Scientist: Which surface of the target does the binder cover?

Colleague: The target is a head-closure protein from an unclassified Caudoviricetes virus, possibly just one domain of it. The 70-residue minibinder covers two strand segments near its amino terminus, their adjoining loops, and part of a later strand. All structures and binding effects here are computed by a model, not measured.

Scientist: The target sequence is MTCNTNQNIGLEWVAGDTEHFVINRLDPDRVPIDMTGMTATMSLRRKVTDQDAAITMTGEITISEGKIDFTASSTQTRSLAAGRRVAKYVYDCQISDGINVTTLVGGTVTVSLDVTR

The starting binder is ELVIRFRDKDGNEVAAPLAEVESVTLSRLPDGKWLVVIEIGGKREAFVFDEVNVEIVPPPAARRRRRRRR

Predicted structure:
């Protein structure tokens, strides 16, 4: 089955802040999808064609809630600014059971330099 | 299929399938709430919600089953 709507959520992050992006995998009855043994990753790149991600995060999975929490540390968000007032990245979030990899969501992350530093 | 659910402090929910909006932007506010900017029909509207959940549901065409209420 092909999922073709992966780049429709924009995230605005502040350099130097700890940032979270949370995803719930639920069936139509809002029952959590079992993610036991799975690994979730979120990668940001300046362009989709870049060979190396600027950062990659491993999602913290809470199985009972069907929840994945991707956290970018303050050091990571600071590095994403790259000395610019505003820096834009594309991202996707993926989940793997060791055999299959599925893209869950994608979009853009805009990182702004914070005032307090 | 991606669905974004927004919830206020009273538990009221609004849901938007991503295919129905031109853009959604999520920002975490200092107090832990969420600023949500939605663009539909060239109009941009901003909302503040207490919770935002990005939900991934099965594609409607692949497996659709109705459950009877009890």
């Amino acid at each position: 089955m092909t999922c073709n709507t992966n780049q429709n959520i924009g995230l605005e992050w502040v350099a130097g802040d700890t940032e979270h992006f949370v995803i719930n995998r639920l069936d139509p009855d809002r029952v959590p999808i079992d993610m036991t043994g799975m690994t979730a990753t979120m990668s940001l790149r300046r362009k989709v064609t870049d060979q190396d991600a600027a950062i990659t995060m491993t999602g913290e999975i809470t199985i009972s809630e069907g929840k994945i929490d991707f956290t970018a540390s303050s050091t990571q968000t600071r590095s994403l600014a790259a000395g610019r007032r505003v820096a834009k990245y594309v991202y996707d979030c993926q989940i793997s059971d060791g055999i299959n990899v599925t893209t869950l969501v994608g979009g853009t992350v805009t990182v702004s330099l914070d005032v307090t530093r | 299929e991606l669905v974004i659910r927004f919830r206020d402090k009273d538990g009221n929910e609004v849901a938007a399938p991503l295919a129905e909006v031109e853009s959604v932007t999520l920002s975490r506010l200092p107090d832990g709430k969420w600023l949500v900017v939605i663009e539909i029909g060239g109009k941009r509207e901003a909302f503040v919600f207490d919770e935002v959940n990005v939900e991934i549901v099965p594609p409607p065409a692949a497996r659709r089953r109705r459950r009877r209420r009890r």

Each step is compared with the incumbent, the best design so far. True or false: Leu2Tyr with Val54Ala weakens binding.

Colleague: True, predicted binding is far weaker, so the starting design stays. Binder Leu2, in strand 1, rests on target Val105. Val54, in strand 5, touches target Ile9 and Phe21 and makes a backbone hydrogen bond with Asn24. The variant cannot be placed confidently, so its contacts are unknown, and either mutation could be responsible.

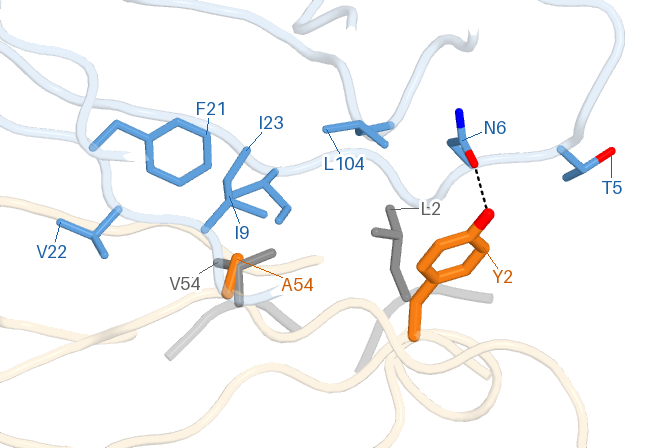
Leu2Tyr and Val54Ala near target Ile9, Phe21 and Leu104, with old side chains gray, new ones orange and target residues blue. These views use one predicted model apiece and draw its polar contacts as dashes; the text counts only contacts that most of the models share.

Scientist: Up, down or flat: how does Arg67Gly affect binding?

Colleague: Flat, in the prediction, and it is not kept. Neither residue makes lasting target contact from the binder's tail. Binder Val24 gains a contact with target Ile9, to no evident benefit.

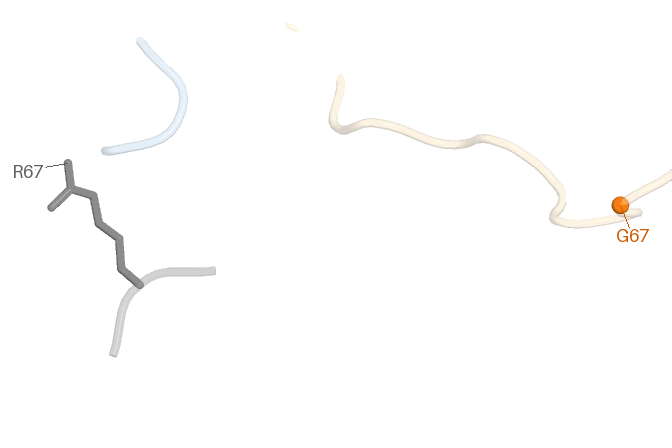
Arg67Gly, with the old binder laid onto the new pose and no target residue close enough to draw.

Scientist: Sort Lys33Glu into a bin: stronger, weaker or no change.

Colleague: Stronger, as modelled, and it becomes the incumbent. Neither side chain at this strand 4 position steadily touches the target. Binder Val24 again meets target Ile9, but that brought nothing last time, so the contacts leave the gain unexplained.

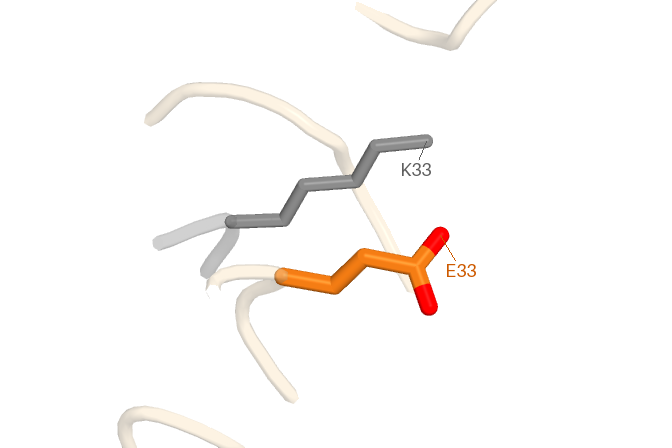
Lys33Glu, with no target residue close enough to draw.

Scientist: True or false: Val57His with Pro58Val binds less tightly.

Colleague: False, it is predicted to bind more tightly, and both carry forward. In strand 5, His57 lies against target Leu26, as valine did. Pro58 touched target Asp27 and Pro28, whereas Val58 meets Ile33 and forms a backbone hydrogen bond with target Leu26. Binder Pro60 now reaches Pro28. Valine has the backbone NH that proline lacks and may extend the strand pairing, but neither mutation is isolated.

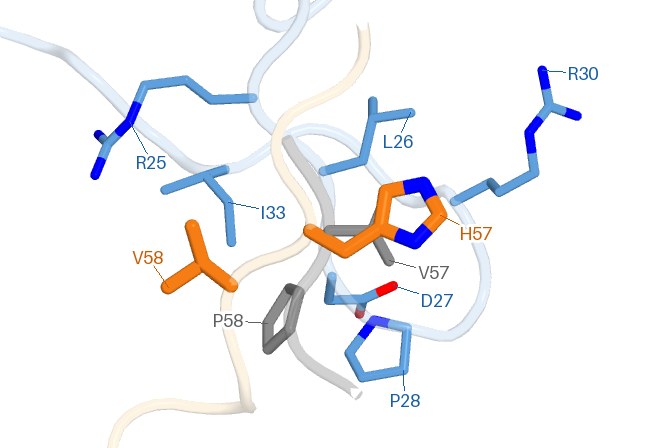
Val57His and Pro58Val beside target Leu26, Asp27, Pro28 and Ile33.

Scientist: Does Leu2Ile with Ser27Arg send binding up, down or nowhere?

Colleague: Up, by prediction, making this the incumbent. Ile2 keeps leucine's contacts with target Gln7 and Val105. In strand 3, Ser27 only grazed target Glu12, while the longer, positive Arg27 lies along it and forms a salt bridge. Binder Val54 gains target Ile23, and Thr25 loses Gly10. The charge pairing may help, though the credit belongs to both mutations together.

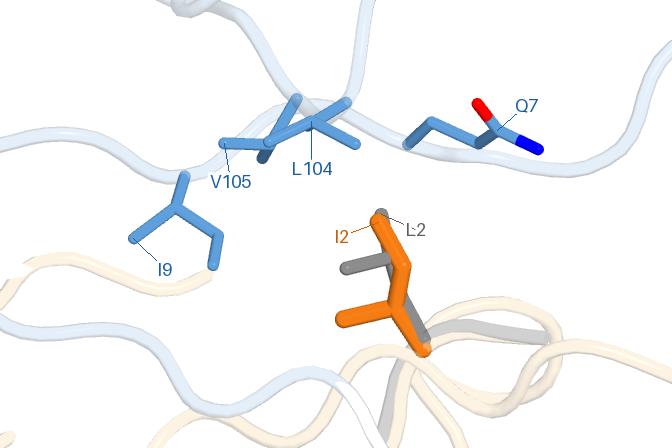
Leu2Ile among target Gln7, Ile9, Leu104 and Val105.

Scientist: Which bin for Leu18Ala with Asn53Tyr?

Colleague: Weaker, computationally, so both are dropped. From a binder loop, Leu18 covers target Asn6 through Ile9, and little alanine loses all of that. In strand 5, Asn53 brushed target Asn24, and tyrosine finds no stable partner. The pose shifts, with binder Ile56 trading target Ile23 and Leu104 for Arg25. Lost hydrophobic packing is a plausible cause.

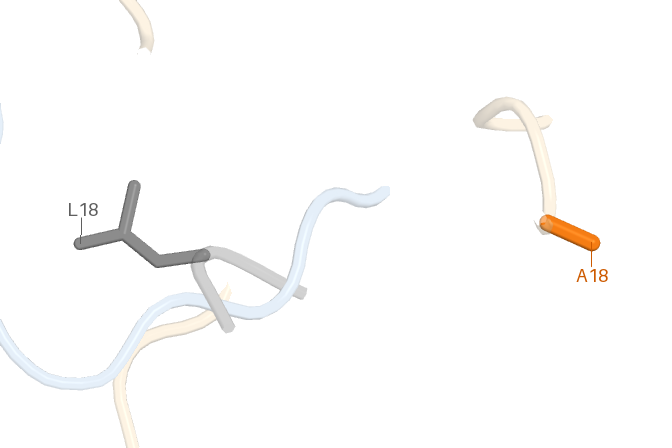
Leu18Ala, with the old binder laid onto the new pose and no target residue close enough to draw.

Scientist: True or false: Arg27Pro loosens binding.

Colleague: True, the predicted loss is large, and arginine stays. Proline still touches target Glu12, but the salt bridge goes, as does binder Leu26's backbone hydrogen bond with Glu12. Proline suits strands poorly and probably distorts this edge.

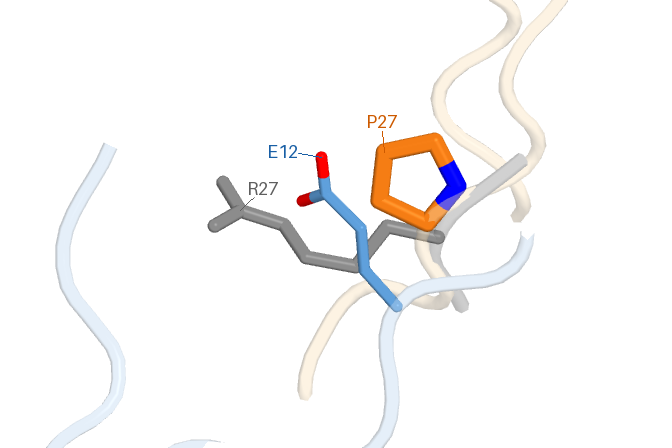
Arg27Pro beside target Glu12.

Scientist: Up, down or flat for Asn12Arg with Ser23Gly?

Colleague: Predicted flat, and neither is adopted. Binder position 12, in strand 2, has no persistent target contact either way. Position 23, in strand 3, only skims target Asn6 before and after. Binder Ile56 picks up target Arg25, but little seems at stake.

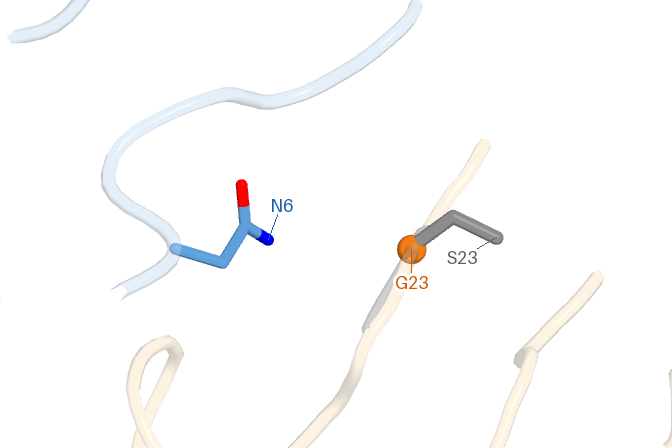
Ser23Gly near target Asn6.

Scientist: Stronger, weaker or unchanged with Leu18Met and Glu55Phe?

Colleague: Much weaker in the model, so the incumbent stands. Flexible Met18 barely reaches target Asn8 and Ile9. In strand 5, Glu55 rested on target Leu26 and formed a salt bridge with Arg30. Phenylalanine touches target Asn24 and Leu26 but has no charge to offer. Binder Val54 also loses target Ile23. Either mutation could account for the fall.

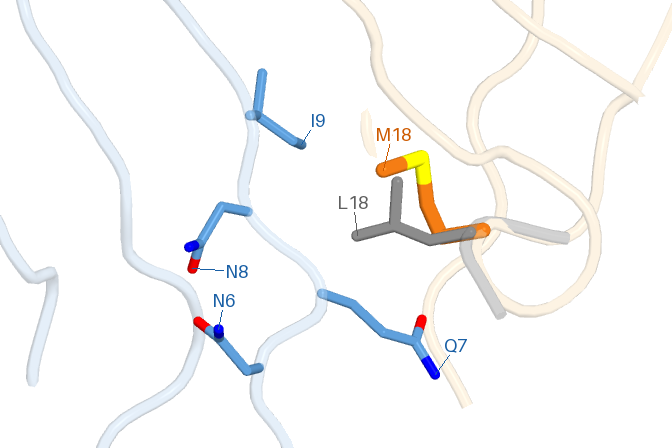
Leu18Met beside target Asn6, Gln7, Asn8 and Ile9.

Scientist: True or false: Leu18Asn with Val24Thr binds less tightly.

Colleague: True, predicted binding falls, and both are discarded. Polar Asn18 loses leucine's contacts. In strand 3, Thr24 keeps the backbone hydrogen bond with target Gly10 but gives up Ile9, and the pose moves. Both mutations take nonpolar cover off Ile9, which may explain the loss.

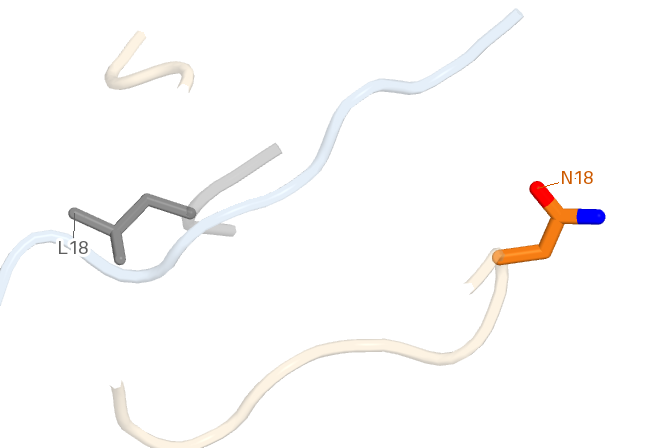
Leu18Asn, with the old binder laid onto the new pose and no target residue close enough to draw.

Scientist: Which way does binding go with Glu55Met and Pro59Ser?

Colleague: Sharply down, as computed, so neither stays. Met55 still touches target Leu26 but cannot form the salt bridge with Arg30, although binder Glu13 now does. Val54 again loses target Ile23. Loop position 59 has no regular contact either way. I suspect the missing charge at 55, though losing proline's rigidity could matter too.

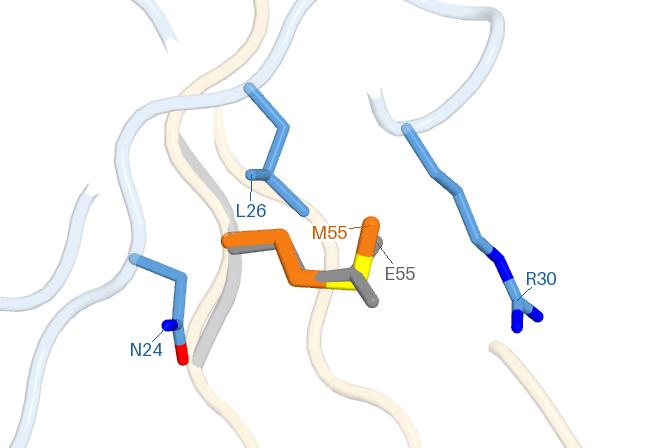
Glu55Met near target Asn24, Leu26 and Arg30.

Scientist: Where would you sort the binder's Leu26Ile?

Colleague: Under no predicted change, so leucine remains. In strand 3, isoleucine keeps the backbone hydrogen bonds with target Gly10 and Glu12 and the contact with Leu11, while losing Ile9. Preserving the pairing and a nonpolar side chain apparently suffices.

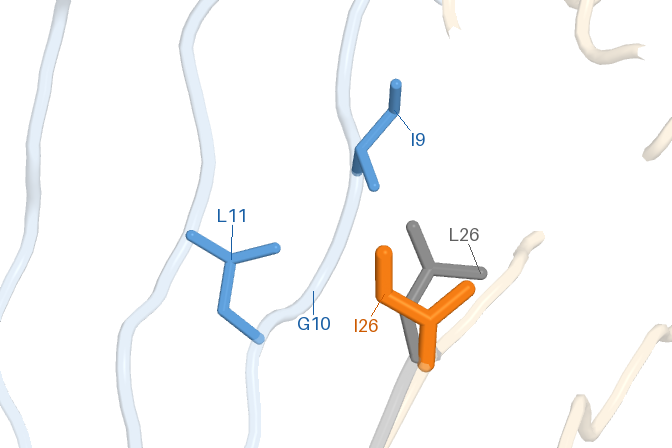
Leu26Ile beside target Ile9, Gly10 and Leu11.

Scientist: True or false: Arg5Phe weakens binding.

Colleague: False, modelled binding is roughly equal, and it is not taken up. Binder Arg5, in strand 1, sits against the like-charged target Arg30. Phenylalanine keeps the contact without the repulsion, while binder Ile56 loses target Ile23. The repulsion may be mild, or the changes may cancel.

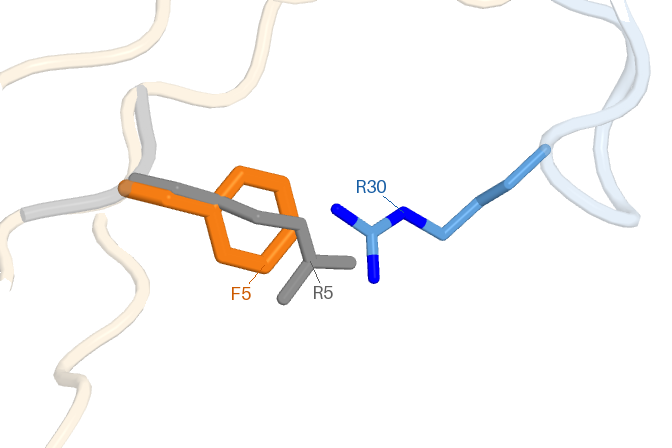
Arg5Phe beside target Arg30.

Scientist: Up, down or flat for Ile4Met with Ile56Val?

Colleague: Flat is the prediction, and the incumbent holds. Met4, in strand 1, loses target Ile9. In strand 5, the shorter Val56 loses target Val105 but keeps Ile23, Leu104 and the backbone hydrogen bonds with Asn24 and Leu26. Binder Val54 slips off Ile23. Some trimming seems tolerable while the strands stay paired.

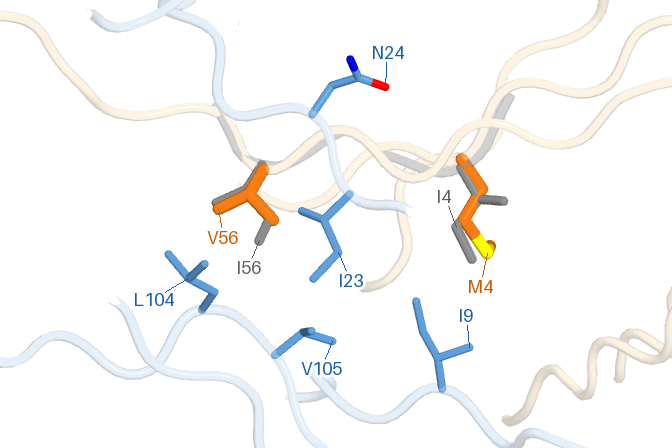
Ile4Met and Ile56Val among target Ile9, Ile23, Asn24, Leu104 and Val105.

Scientist: And the bin for Phe6Met with Val58Pro?

Colleague: No change is expected, so neither is retained. Binder position 6, in strand 1, has no lasting target contact with either residue. Pro58 touches target Asp27 and Ile33 and loses the backbone bond with Leu26, but binder His57 now hydrogen bonds to the backbone of target Leu26 and Asp27. That may compensate, and it cautions against crediting Val58 alone for the earlier gain.

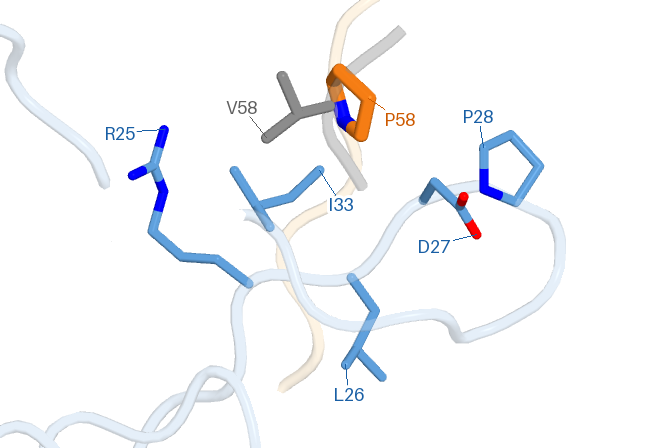
Val58Pro near target Leu26, Asp27, Pro28 and Ile33.

Scientist: True or false: Leu26Pro with Arg27Phe binds less tightly.

Colleague: True, far less tightly by prediction, and both are rejected. Binder Pro26 loses the backbone bonds with target Gly10 and Glu12 and the packing on Ile9 and Leu11. Phe27 touches Glu12 without a salt bridge. Binder Leu18 and Val24 also shed contacts, though Arg63 pairs with target Asp27. Broken strand pairing is the likely cause.

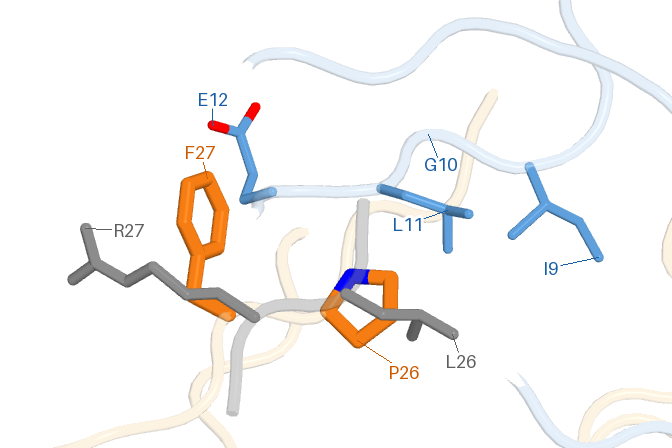
Leu26Pro and Arg27Phe along target Ile9, Gly10, Leu11 and Glu12.

Scientist: Does Arg27Lys with Val58Gly move binding up, down or not at all?

Colleague: It is computed to stay about flat, leaving the incumbent in place. Lys27 touches target Glu12 without the salt bridge. Gly58 loses target Ile33 but keeps its backbone bond with target Leu26. So the salt bridge looks dispensable, and Arg27Pro more likely suffered from backbone disruption.

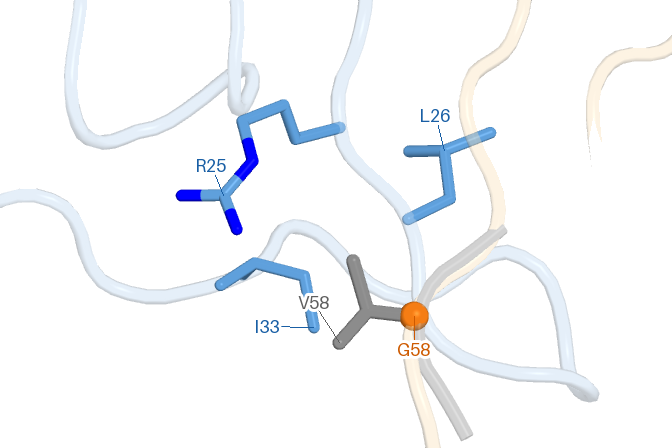
Val58Gly near target Arg25, Leu26 and Ile33.

Scientist: Which design is best overall?

Colleague: The one carrying Leu2Ile, Ser27Arg, Lys33Glu, Val57His and Pro58Val. It has a confidently modelled interface and is predicted to bind far better than the start. Its sequence is EIVIRFRDKDGNEVAAPLAEVESVTLRRLPDGEWLVVIEIGGKREAFVFDEVNVEIHVPPAARRRRRRRR

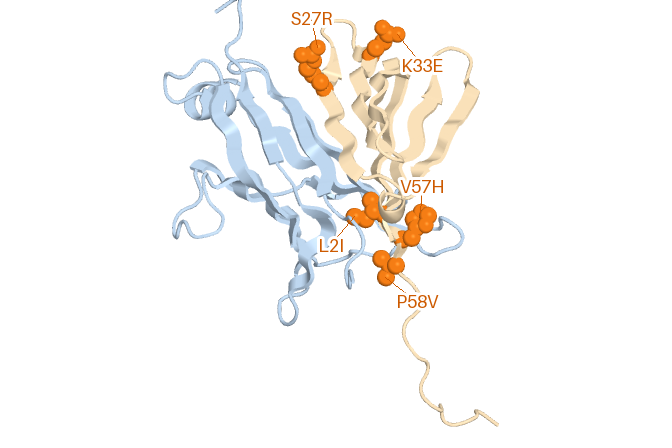
The final complex, with the target pale blue, the binder pale orange and side chains that differ from the start as orange spheres.

Scientist: So what does this target want from a binder?

Colleague: The predictions favor two paired strand edges: binder positions 24 and 26 against target Gly10 and Glu12, and 54, 56 and 58 against target Asn24 and Leu26. They favor branched nonpolar side chains at binder 2, 24, 26, 54 and 56, covering target Ile9, Leu11, Ile23, Leu104 and Val105.

They also favor binder Leu18 over target Asn6 through Ile9, and Glu55 facing target Arg30, although neither is changed alone. Arginine or lysine suits binder 27 beside target Glu12, position 58 is forgiving, and Glu33 helps for unclear reasons. What they disfavor is proline at binder 26 or 27, and combinations that strip packing from 18 or charge from 55, or that enlarge 2 while shrinking 54.